Biochemist: The target is small nuclear ribonucleoprotein G from Tremellales: MSRVAQPELKKFMDRRLFLHLQGGRNVSGVLRGFDMFLNLVVDNAYEELGAGIRKPCGMVVIRGNSVSSMELLDSMRV

The starting antibody Fv, numbered sequentially along its heavy (H:) and light (L:) chains, is: VH: EVQLVESGGGLVQPGGSLRLSCAASGFTGEYASMHWVRQAPGKGLEWVASINLDDGYTYYADSVKGRFTISADTSKNTAYLQMNSLRAEDTAVYYCARFVVYSNGRNTFYWGQGTLVTVSS VL: DIQMTQSPSSLSASVGDRVTITCRASQSIFNYLAWYQQKPGKAPKLLIYSASSLQSGVPSRFSGSRSGTDFTLTISSLQPEDFATYYCQQHYSSSLTFGQGTKVEIK

This is the structural model for those sequences.
């Protein structure tokens, strides 16, 4: 799932996502909104550092151009 | 220059105890965790225990729960593995490994050279 | 715990051959998968991090790929120095787990 169109993002509303960002950073959180440029509002967010290390970020806005890909976190509902 | 050095291995009888140390130097990452991984003679790598240096939480393989304790002293940049009630199947080379996350988002593992623990009558 | 199923357990190949080694995770681990090379008497050496990123100083004949929970290490043209055992390792969770290892023997 390396590319996501706006209709696909509607399916992900209120679902917990794992976001692969530019520069190798990863963020998880619940999708609460998006715009036509695919900027995302993500709540209950964590910076995913690996080896079980997660740093809470609260609610964040993620620029669409910083997202490389996204995946559902099947085990999480918020 | 980064370095991990294990020590404390040796020969011990079944039921005995050993304490392994892993001294870290030269690390500059934002976040880290320390891990013990063992390798029995002729066998594969087996994770043993982990400690998250950010929050101090510890995690153990089922095979060592209740017998082994991982800890860290951040002031000395050293992690420890206290091994109690040792069994013959604990015989292995014990590696420490450090997971490091840098400010640019890169993450990696560093490994020590290992220390041998032999549990034999 | 997250189980890593690695295959094959061993293989023999000639210099110049293309070699592939696979790992399957029992659940999603995203790209938190590393590949290691280990020679007898030595600590594991990191080859690939984040499923597909080549570690600095590692020859470009090594590559990694991901398809869902399936991960592949490829050696495009096997060299004599590539005789070793290879391991995959997940680090999505705090309880790291390794594949069983693949011993590569050069004919």
């Amino acid at each position: 799932m390396s590319r996501v169109a706006q209709p696909e993002l509607k399916k992900f509303m209120d679902r917990r996502l794992f976001l692969h960002l530019q520069g190798g950073r990863n963020v998880s959180g619940v999708l609460r909104g998006f715009d036509m440029f695919l900027n995302l509002v993500v709540d209950n967010a964590y910076e995913e550092l690996g080896a079980g290390i997660r740093k809470p970020c609260g609610m964040v806005v993620i620029r669409g151009n910083s997202v490389s890909s996204m995946e559902l976190l099947d085990s999480m509902r918020v | 220059e980064v370095q991990l050095v294990e020590s404390g291995g040796g020969l011990v009888q079944p039921g005995g105890s050993l304490r392994l140390s892993c001294a870290a130097s030269g690390f500059t990452g934002e976040y880290a965790s320390m891990h013990w991984v063992r390798q029995a003679p002729g066998k594969g790598l087996e994770w043993v225990a982990s400690i998250n240096l950010d929050d101090g939480y510890t995690y153990y393989a089922d095979s060592v729960k209740g017998r082994f304790t991982i800890s860290a002293d951040t002031s000395k940049n050293t992690a420890y593995l206290q091994m109690n009630s040792l069994r013959a199947e604990d015989t292995a080379v014990y590696y420490c490994a450090r997971f490091v996350v840098y400010s640019n988002g890169r993450n990696t593992f560093y490994w020590g050279q290992g220390t041998l623990v032999t549990v034999s009558s | 715990d997250i189980q890593m199923t690695q295959s094959p357990s061993s293989l023999s190949a000639s210099v110049g051959d293309r070699v592939t080694i696979t790992c399957r995770a029992s659940q999603s681990i995203f790209n938190y998968l590393a590949w290691y090379q280990q020679k007898p008497g030595k600590a594991p050496k990191l080859l690939i991090y984040s499923a597909s990123s080549l570690q600095s100083g590692v020859p470009s004949r090594f590559s990694g790929s991901r398809s869902g929970t399936d991960f592949t290490l490829t050696i495009s043209s096997l060299q004599p120095e590539d005789f070793a055992t290879y391991y995959c390792q997940q680090h999505y969770s705090s309880s790291l787990t390794f594949g069983q290892g693949t011993k590569v023997e050069i004919k």

Structural biologist: Every structure and binding outcome here comes from a prediction model rather than a measurement.

Biochemist: What happens with asparagine in place of H:Ser103, serine in place of H:Asn104 and glycine in place of L:Ser94?

Structural biologist: The candidate ranks about level with the starting design, which stays the running best. H:Asn103 keeps the backbone hydrogen bond to target Arg25, and H:104 remains peripheral. Glycine gives up the serine's hydrogen bond to the backbone of target Ala51, at no evident net cost in this combination.

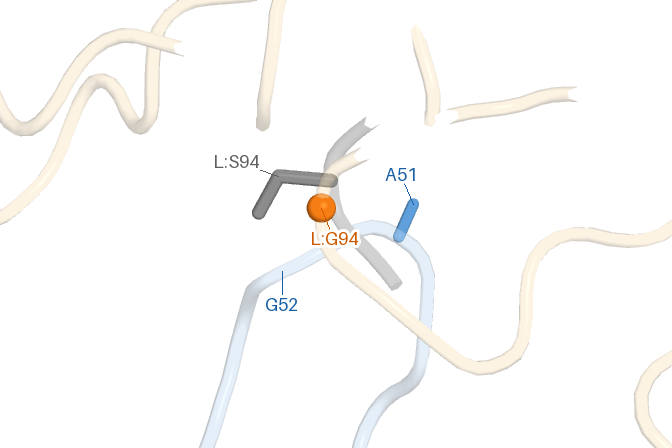
Glycine in place of L:Ser94 near target Ala51 and Gly52, with the old side chain gray, the new orange and the target blue. In every panel, a dashed line is a polar contact in that particular model; the text follows the consensus of the predictions, so the two can differ.

Biochemist: And valine in place of H:Ser33, with serine in place of L:Tyr92?

Structural biologist: It ranks far worse, and no reliable binding arrangement emerges. H:Ser33 only grazes target Ala51 and Ile53, while L:Tyr92 forms a main-chain hydrogen bond with target Gly52. Serine could make that bond too, so the lost ring or the branched valine may be responsible.

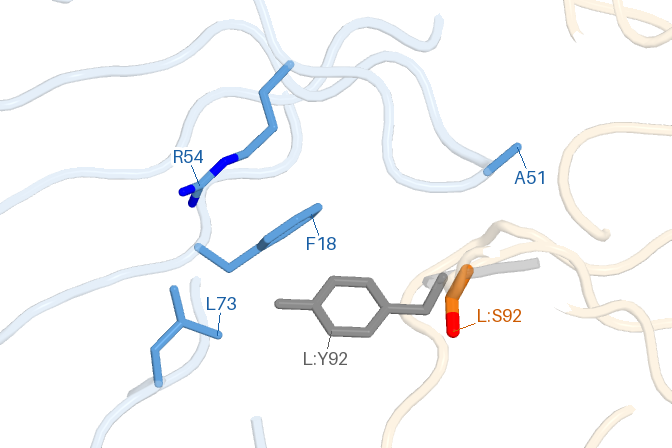
Serine in place of L:Tyr92, with target Phe18, Ala51, Arg54 and Leu73.

Biochemist: How about tryptophan in place of H:Val101?

Structural biologist: The predicted effect is neutral, so valine stays. Valine rests against target Leu49, and tryptophan extends that contact to Arg25 and Glu47. Meanwhile H:Phe99 loses target Ile53, which may cancel any gain from the larger ring.

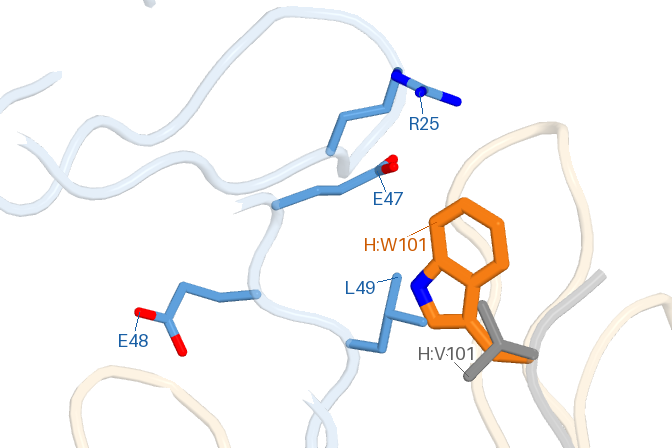
Tryptophan in place of H:Val101, with target Arg25, Glu47, Glu48 and Leu49.

Biochemist: What of serine in place of H:Phe99, proline in place of H:Gly105 and aspartate in place of L:Tyr92?

Structural biologist: The predicted effect is strongly negative, and the antibody cannot be placed with confidence. In the running best, H:Phe99 covers target Leu49, Gly50, Ala51 and Ile53, a largely nonpolar surface that serine would leave exposed. But proline also constrains CDR-H3 near target Arg25, and the L:92 ring disappears, so the cause is uncertain.

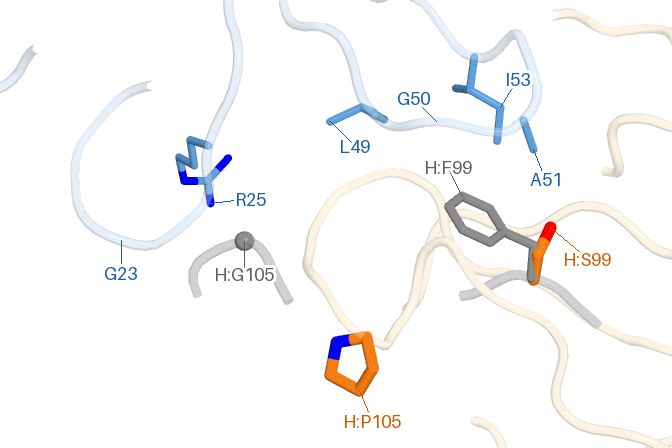
Serine in place of H:Phe99 and proline in place of H:Gly105, overlaid on the earlier pose near target Arg25, Leu49, Ala51 and Ile53.

Biochemist: What does aspartate in place of L:His91 do?

Structural biologist: This candidate is predicted to bind more tightly and becomes the running best. Both residues make the same main-chain hydrogen bond with target Ala51, but L:Leu96 now also touches that alanine. Perhaps the smaller side chain lets the target's loop settle further into CDR-L3.

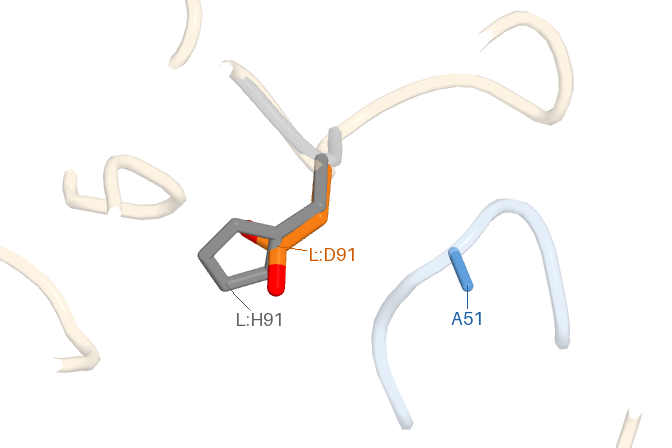
Aspartate in place of L:His91, beside target Ala51.

Biochemist: Then serine in place of both H:Phe109 and L:Tyr32?

Structural biologist: It ranks much worse, with no dependable model of the complex. H:Phe109 only skims target Ala51, whereas L:Tyr32 lies against target Phe18 and Gly50 and hydrogen-bonds to Asn26 and the Glu48 backbone. Serine is probably too short to bridge those residues, though losing H:Phe109 could also disturb the pairing of the antibody's chains.

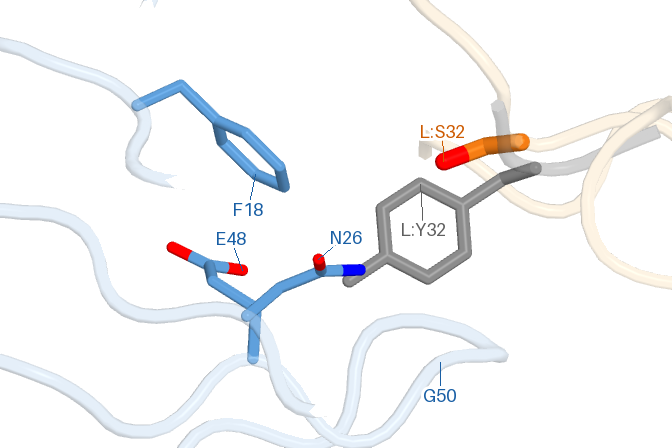
Serine in place of L:Tyr32, overlaid on the earlier pose with target Phe18, Asn26, Glu48 and Gly50.

Biochemist: And threonine in place of L:Ser28, with phenylalanine in place of L:Tyr32?

Structural biologist: The predicted effect is strongly positive, making this the running best. Threonine turns a glancing contact with target Met76 into real packing. Phenylalanine gives up the tyrosine's hydrogen bonds, yet keeps target Phe18 and Gly50 and fits against Glu48. A buried hydroxyl must repay the cost of shedding water, and this one may not, although either change could be behind the gain.

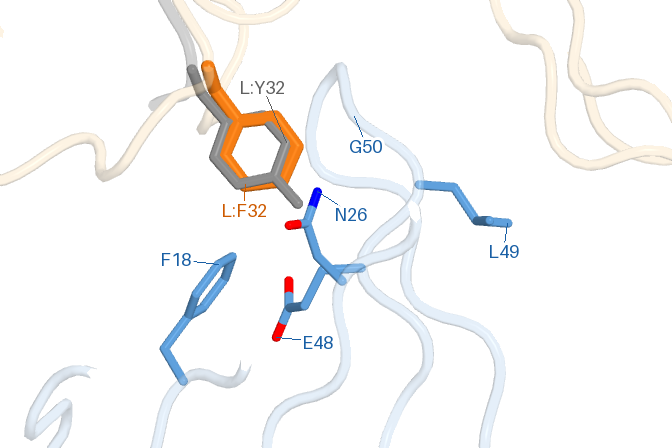
Phenylalanine in place of L:Tyr32, among target Phe18, Asn26, Glu48 and Gly50.

Biochemist: How does tryptophan in place of L:Phe30 fare?

Structural biologist: It is predicted to bind far more weakly. Both rings meet target Phe18, Glu71 and Leu73, so the contacts do not explain the drop. The bulkier indole may simply fit these strands less well.

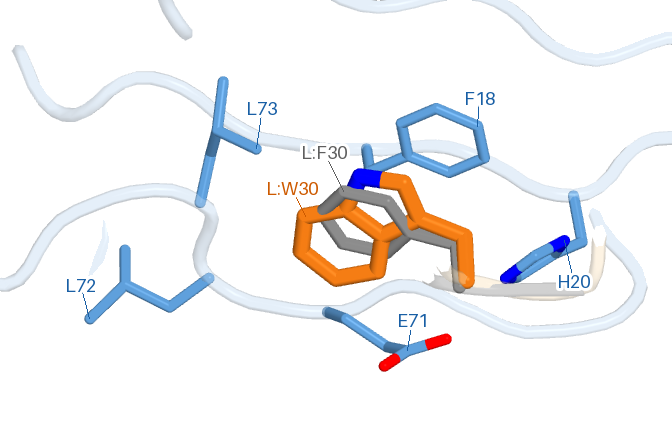
Tryptophan in place of L:Phe30, with target Phe18, His20, Glu71 and Leu73.

Biochemist: What about tyrosine in place of L:Phe32 and histidine in place of L:Asp91?

Structural biologist: That ranks far below the running best. Tyrosine regains its hydrogen bonds and histidine keeps the main-chain bond, but L:Leu96 leaves target Ala51 and H:Asn107 loses a hydrogen bond to the target Leu49 backbone. This is the starting design plus L:Thr28, so threonine alone cannot sustain the gains so far.

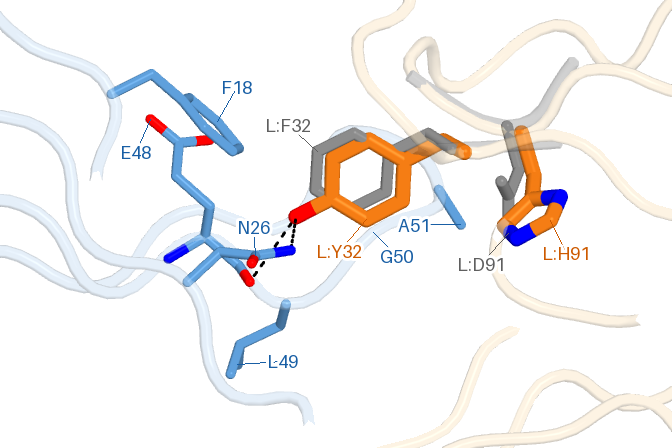
Tyrosine in place of L:Phe32 and histidine in place of L:Asp91, with target Phe18, Asn26, Glu48 and Ala51.

Biochemist: Suppose we have isoleucine in place of H:Asn52, alanine in place of L:Gln27 and leucine in place of L:Asp91?

Structural biologist: Predicted binding is much weaker. Isoleucine makes firmer contact with target Ile53, alanine loses a faint touch on target Met76, and leucine preserves the main-chain bond to target Ala51. None of that accounts for the fall, though a nonpolar side chain at L:91 may sit poorly beside the loop's polar backbone.

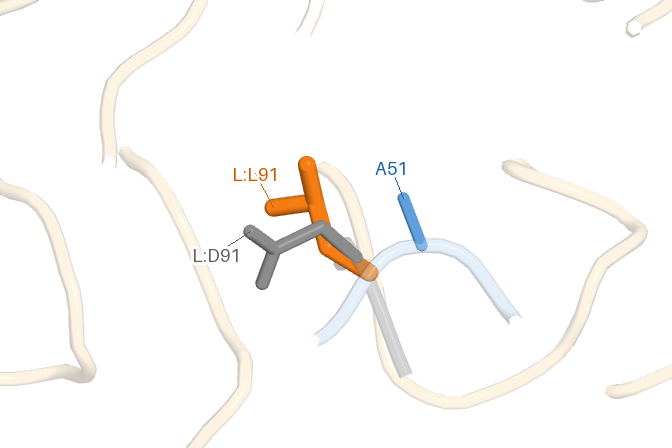
Leucine in place of L:Asp91, beside target Ala51.

Biochemist: And leucine in place of L:Ser94?

Structural biologist: The predicted effect is negative. Serine hydrogen-bonds to the backbone of target Ala51, while leucine merely brushes Ala51 and Gly52. Glycine also lacked that bond in a candidate that held level, so nonpolar bulk with little to rest on may matter more than the missing bond.

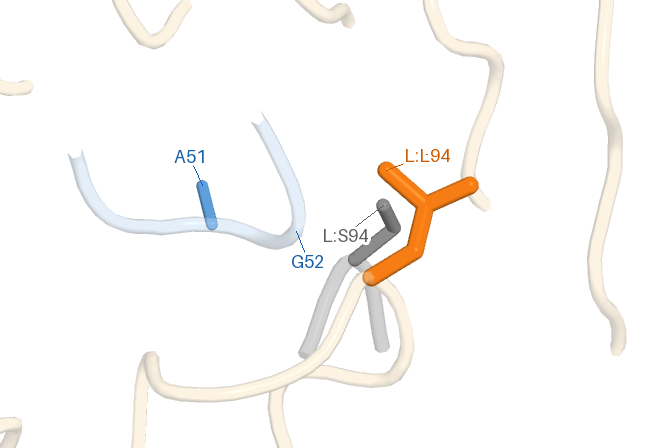
Leucine in place of L:Ser94, near target Ala51 and Gly52.

Biochemist: What comes of methionine in place of H:Phe99 and tryptophan in place of H:Asn107?

Structural biologist: The candidate ranks worse. Methionine retains target Leu49 and Gly50 but not Ala51 or Ile53. Tryptophan trades the hydrogen bond to the target Leu49 backbone for packing against Leu49 and Gly50, and H:Tyr31 loses target Lys55. The extra ring apparently fails to make up for these losses.

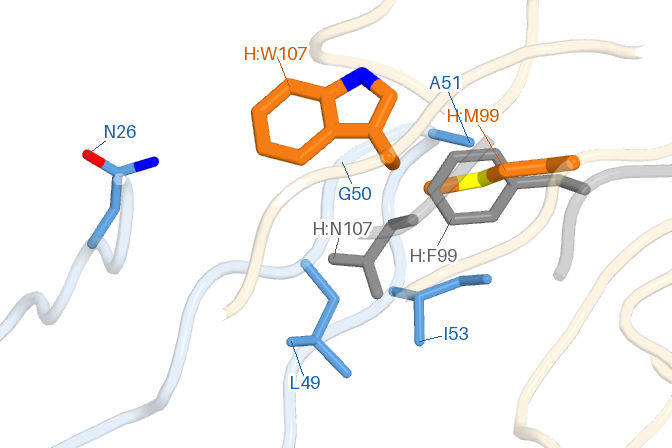
Methionine in place of H:Phe99 and tryptophan in place of H:Asn107, with target Leu49, Gly50, Ala51 and Ile53.

Biochemist: How about tyrosine in place of H:Asp54, phenylalanine in place of L:Leu33 and glutamine in place of L:Ser94?

Structural biologist: This one ranks better and takes over as the running best. Tyrosine reaches target Ile53 and Lys55, whose hydrocarbon portions suit a ring, where aspartate made no lasting contact. L:33 stays off the target. Glutamine swaps the hydrogen bond to target Ala51 for contact with Gly52, and L:Tyr92 now leans on target Arg54. In exchange, H:Tyr31, H:Phe99 and L:Leu96 lose target Lys55, Ile53 and Ala51, respectively. The credit belongs to the combination.

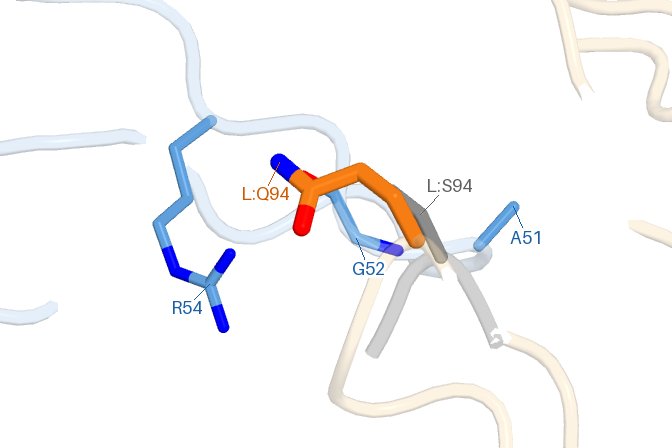
Glutamine in place of L:Ser94, with target Ala51, Gly52 and Arg54.

Biochemist: And valine in place of H:Phe99, with tyrosine in place of L:Asp91?

Structural biologist: The predicted effect is sharply negative. Valine hardly reaches target Leu49 and Ala51. In the running best, L:Asp91 has main-chain bonds with target Ala51 and Gly52, nestles against Ala51 and also hydrogen-bonds to its backbone through the side chain. Tyrosine keeps only the main-chain bond to Ala51. L:Tyr92 shifts from target Arg54 to Gly52, and H:Phe109 loses Ala51, suggesting a looser hold on the loop.

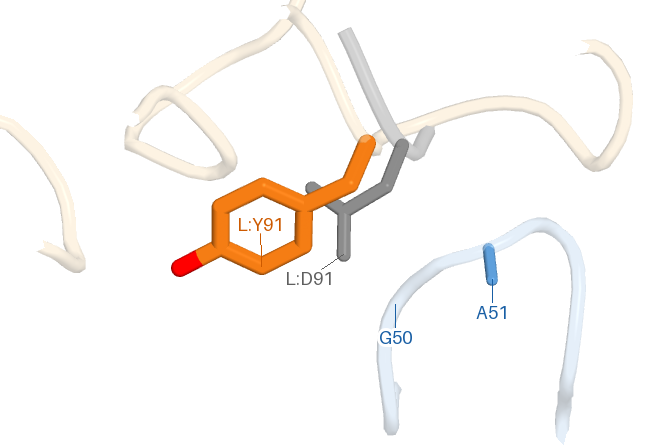
Tyrosine in place of L:Asp91, beside target Gly50 and Ala51.

Biochemist: What about serine in place of H:Ala32, proline in place of L:Phe32 and asparagine in place of L:Asp91?

Structural biologist: It is predicted to bind much more weakly. H:32 remains marginal, but proline abandons the ring's contacts with target Phe18, Asn26, Glu48 and Gly50. Asparagine, despite resembling aspartate, keeps only the main-chain bond to target Ala51. Other contacts reshuffle, with L:Asn31 bonding to target Asn26 and H:Tyr54 leaving target Ile53. The missing ring is a plausible cause, but is not isolated.

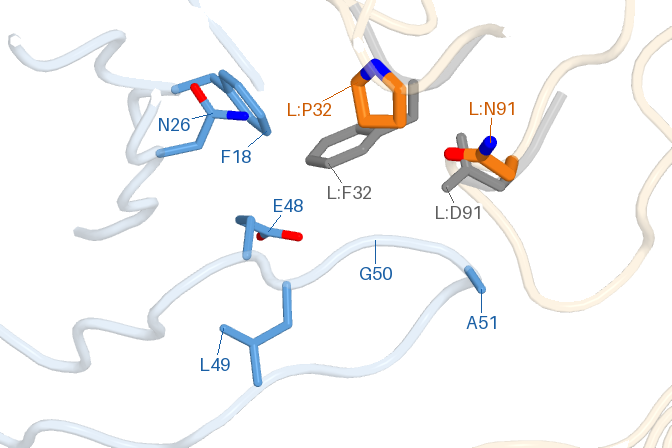
Asparagine in place of L:Asp91 and proline in place of L:Phe32, with target Phe18, Asn26, Glu48 and Ala51.

Biochemist: And lysine in place of L:Phe30?

Structural biologist: It ranks worse. Lysine still meets target Phe18 and Leu73 and forms a salt bridge with Glu71, but L:Tyr92 no longer rests on target Arg54. L:Arg66 already pairs with that glutamate, so another positive charge probably offers less than a flat ring does.

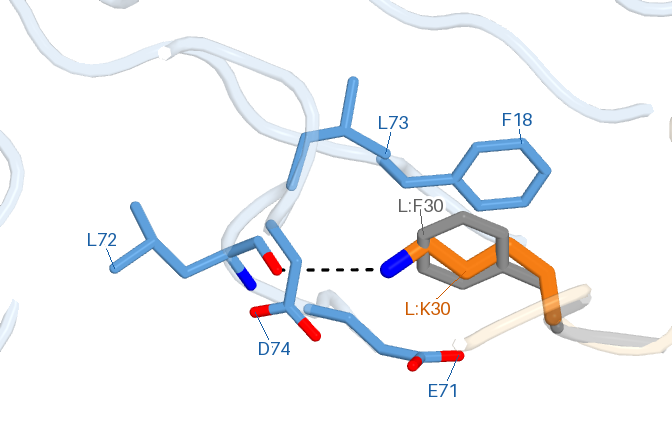
Lysine in place of L:Phe30, with target Phe18, Glu71 and Leu73.

Biochemist: Which design is best overall?

Structural biologist: The one carrying H:Tyr54, L:Thr28, L:Phe32, L:Phe33, L:Asp91 and L:Gln94. It ranks far better than the start, with a confidently predicted interface: VH: EVQLVESGGGLVQPGGSLRLSCAASGFTGEYASMHWVRQAPGKGLEWVASINLYDGYTYYADSVKGRFTISADTSKNTAYLQMNSLRAEDTAVYYCARFVVYSNGRNTFYWGQGTLVTVSS VL: DIQMTQSPSSLSASVGDRVTITCRASQTIFNFFAWYQQKPGKAPKLLIYSASSLQSGVPSRFSGSRSGTDFTLTISSLQPEDFATYYCQQDYSQSLTFGQGTKVEIK

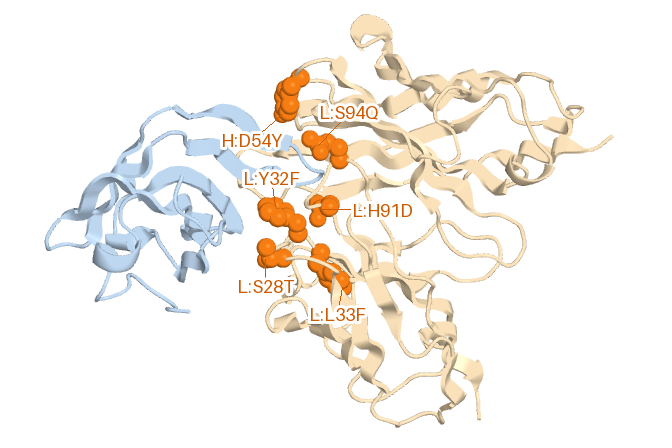
The final complex, with the target pale blue, the antibody pale orange and the changed side chains as orange spheres.

Biochemist: So what does this target want from a binder?

Structural biologist: The predictions favor a close hold on the target's turn from Leu49 to Arg54. L:Asp91, small and polar, engages the backbone at Ala51 and Gly52, while H:Asn107 and L:Tyr92 bond to the backbone at either end. H:Phe99, H:Val101 and H:Phe109 supply nonpolar cover, and the best combination adds H:Tyr54 over target Ile53 and Lys55, with L:Gln94 against Gly52.

On the neighboring strands, they favor phenylalanine at L:30 and L:32 around target Phe18, with L:Asn31 against target His20 and L:Arg66 pairing with target Glu71.

They disfavor tryptophan or lysine at L:30, leucine at L:94 and histidine at L:91. Replacing L:Asp91 with other residues, or removing the rings at H:99, L:32 or L:92, also looks risky, though that evidence comes only from combined changes. An added hydrogen bond, salt bridge or larger ring is no guarantee of tighter predicted binding here.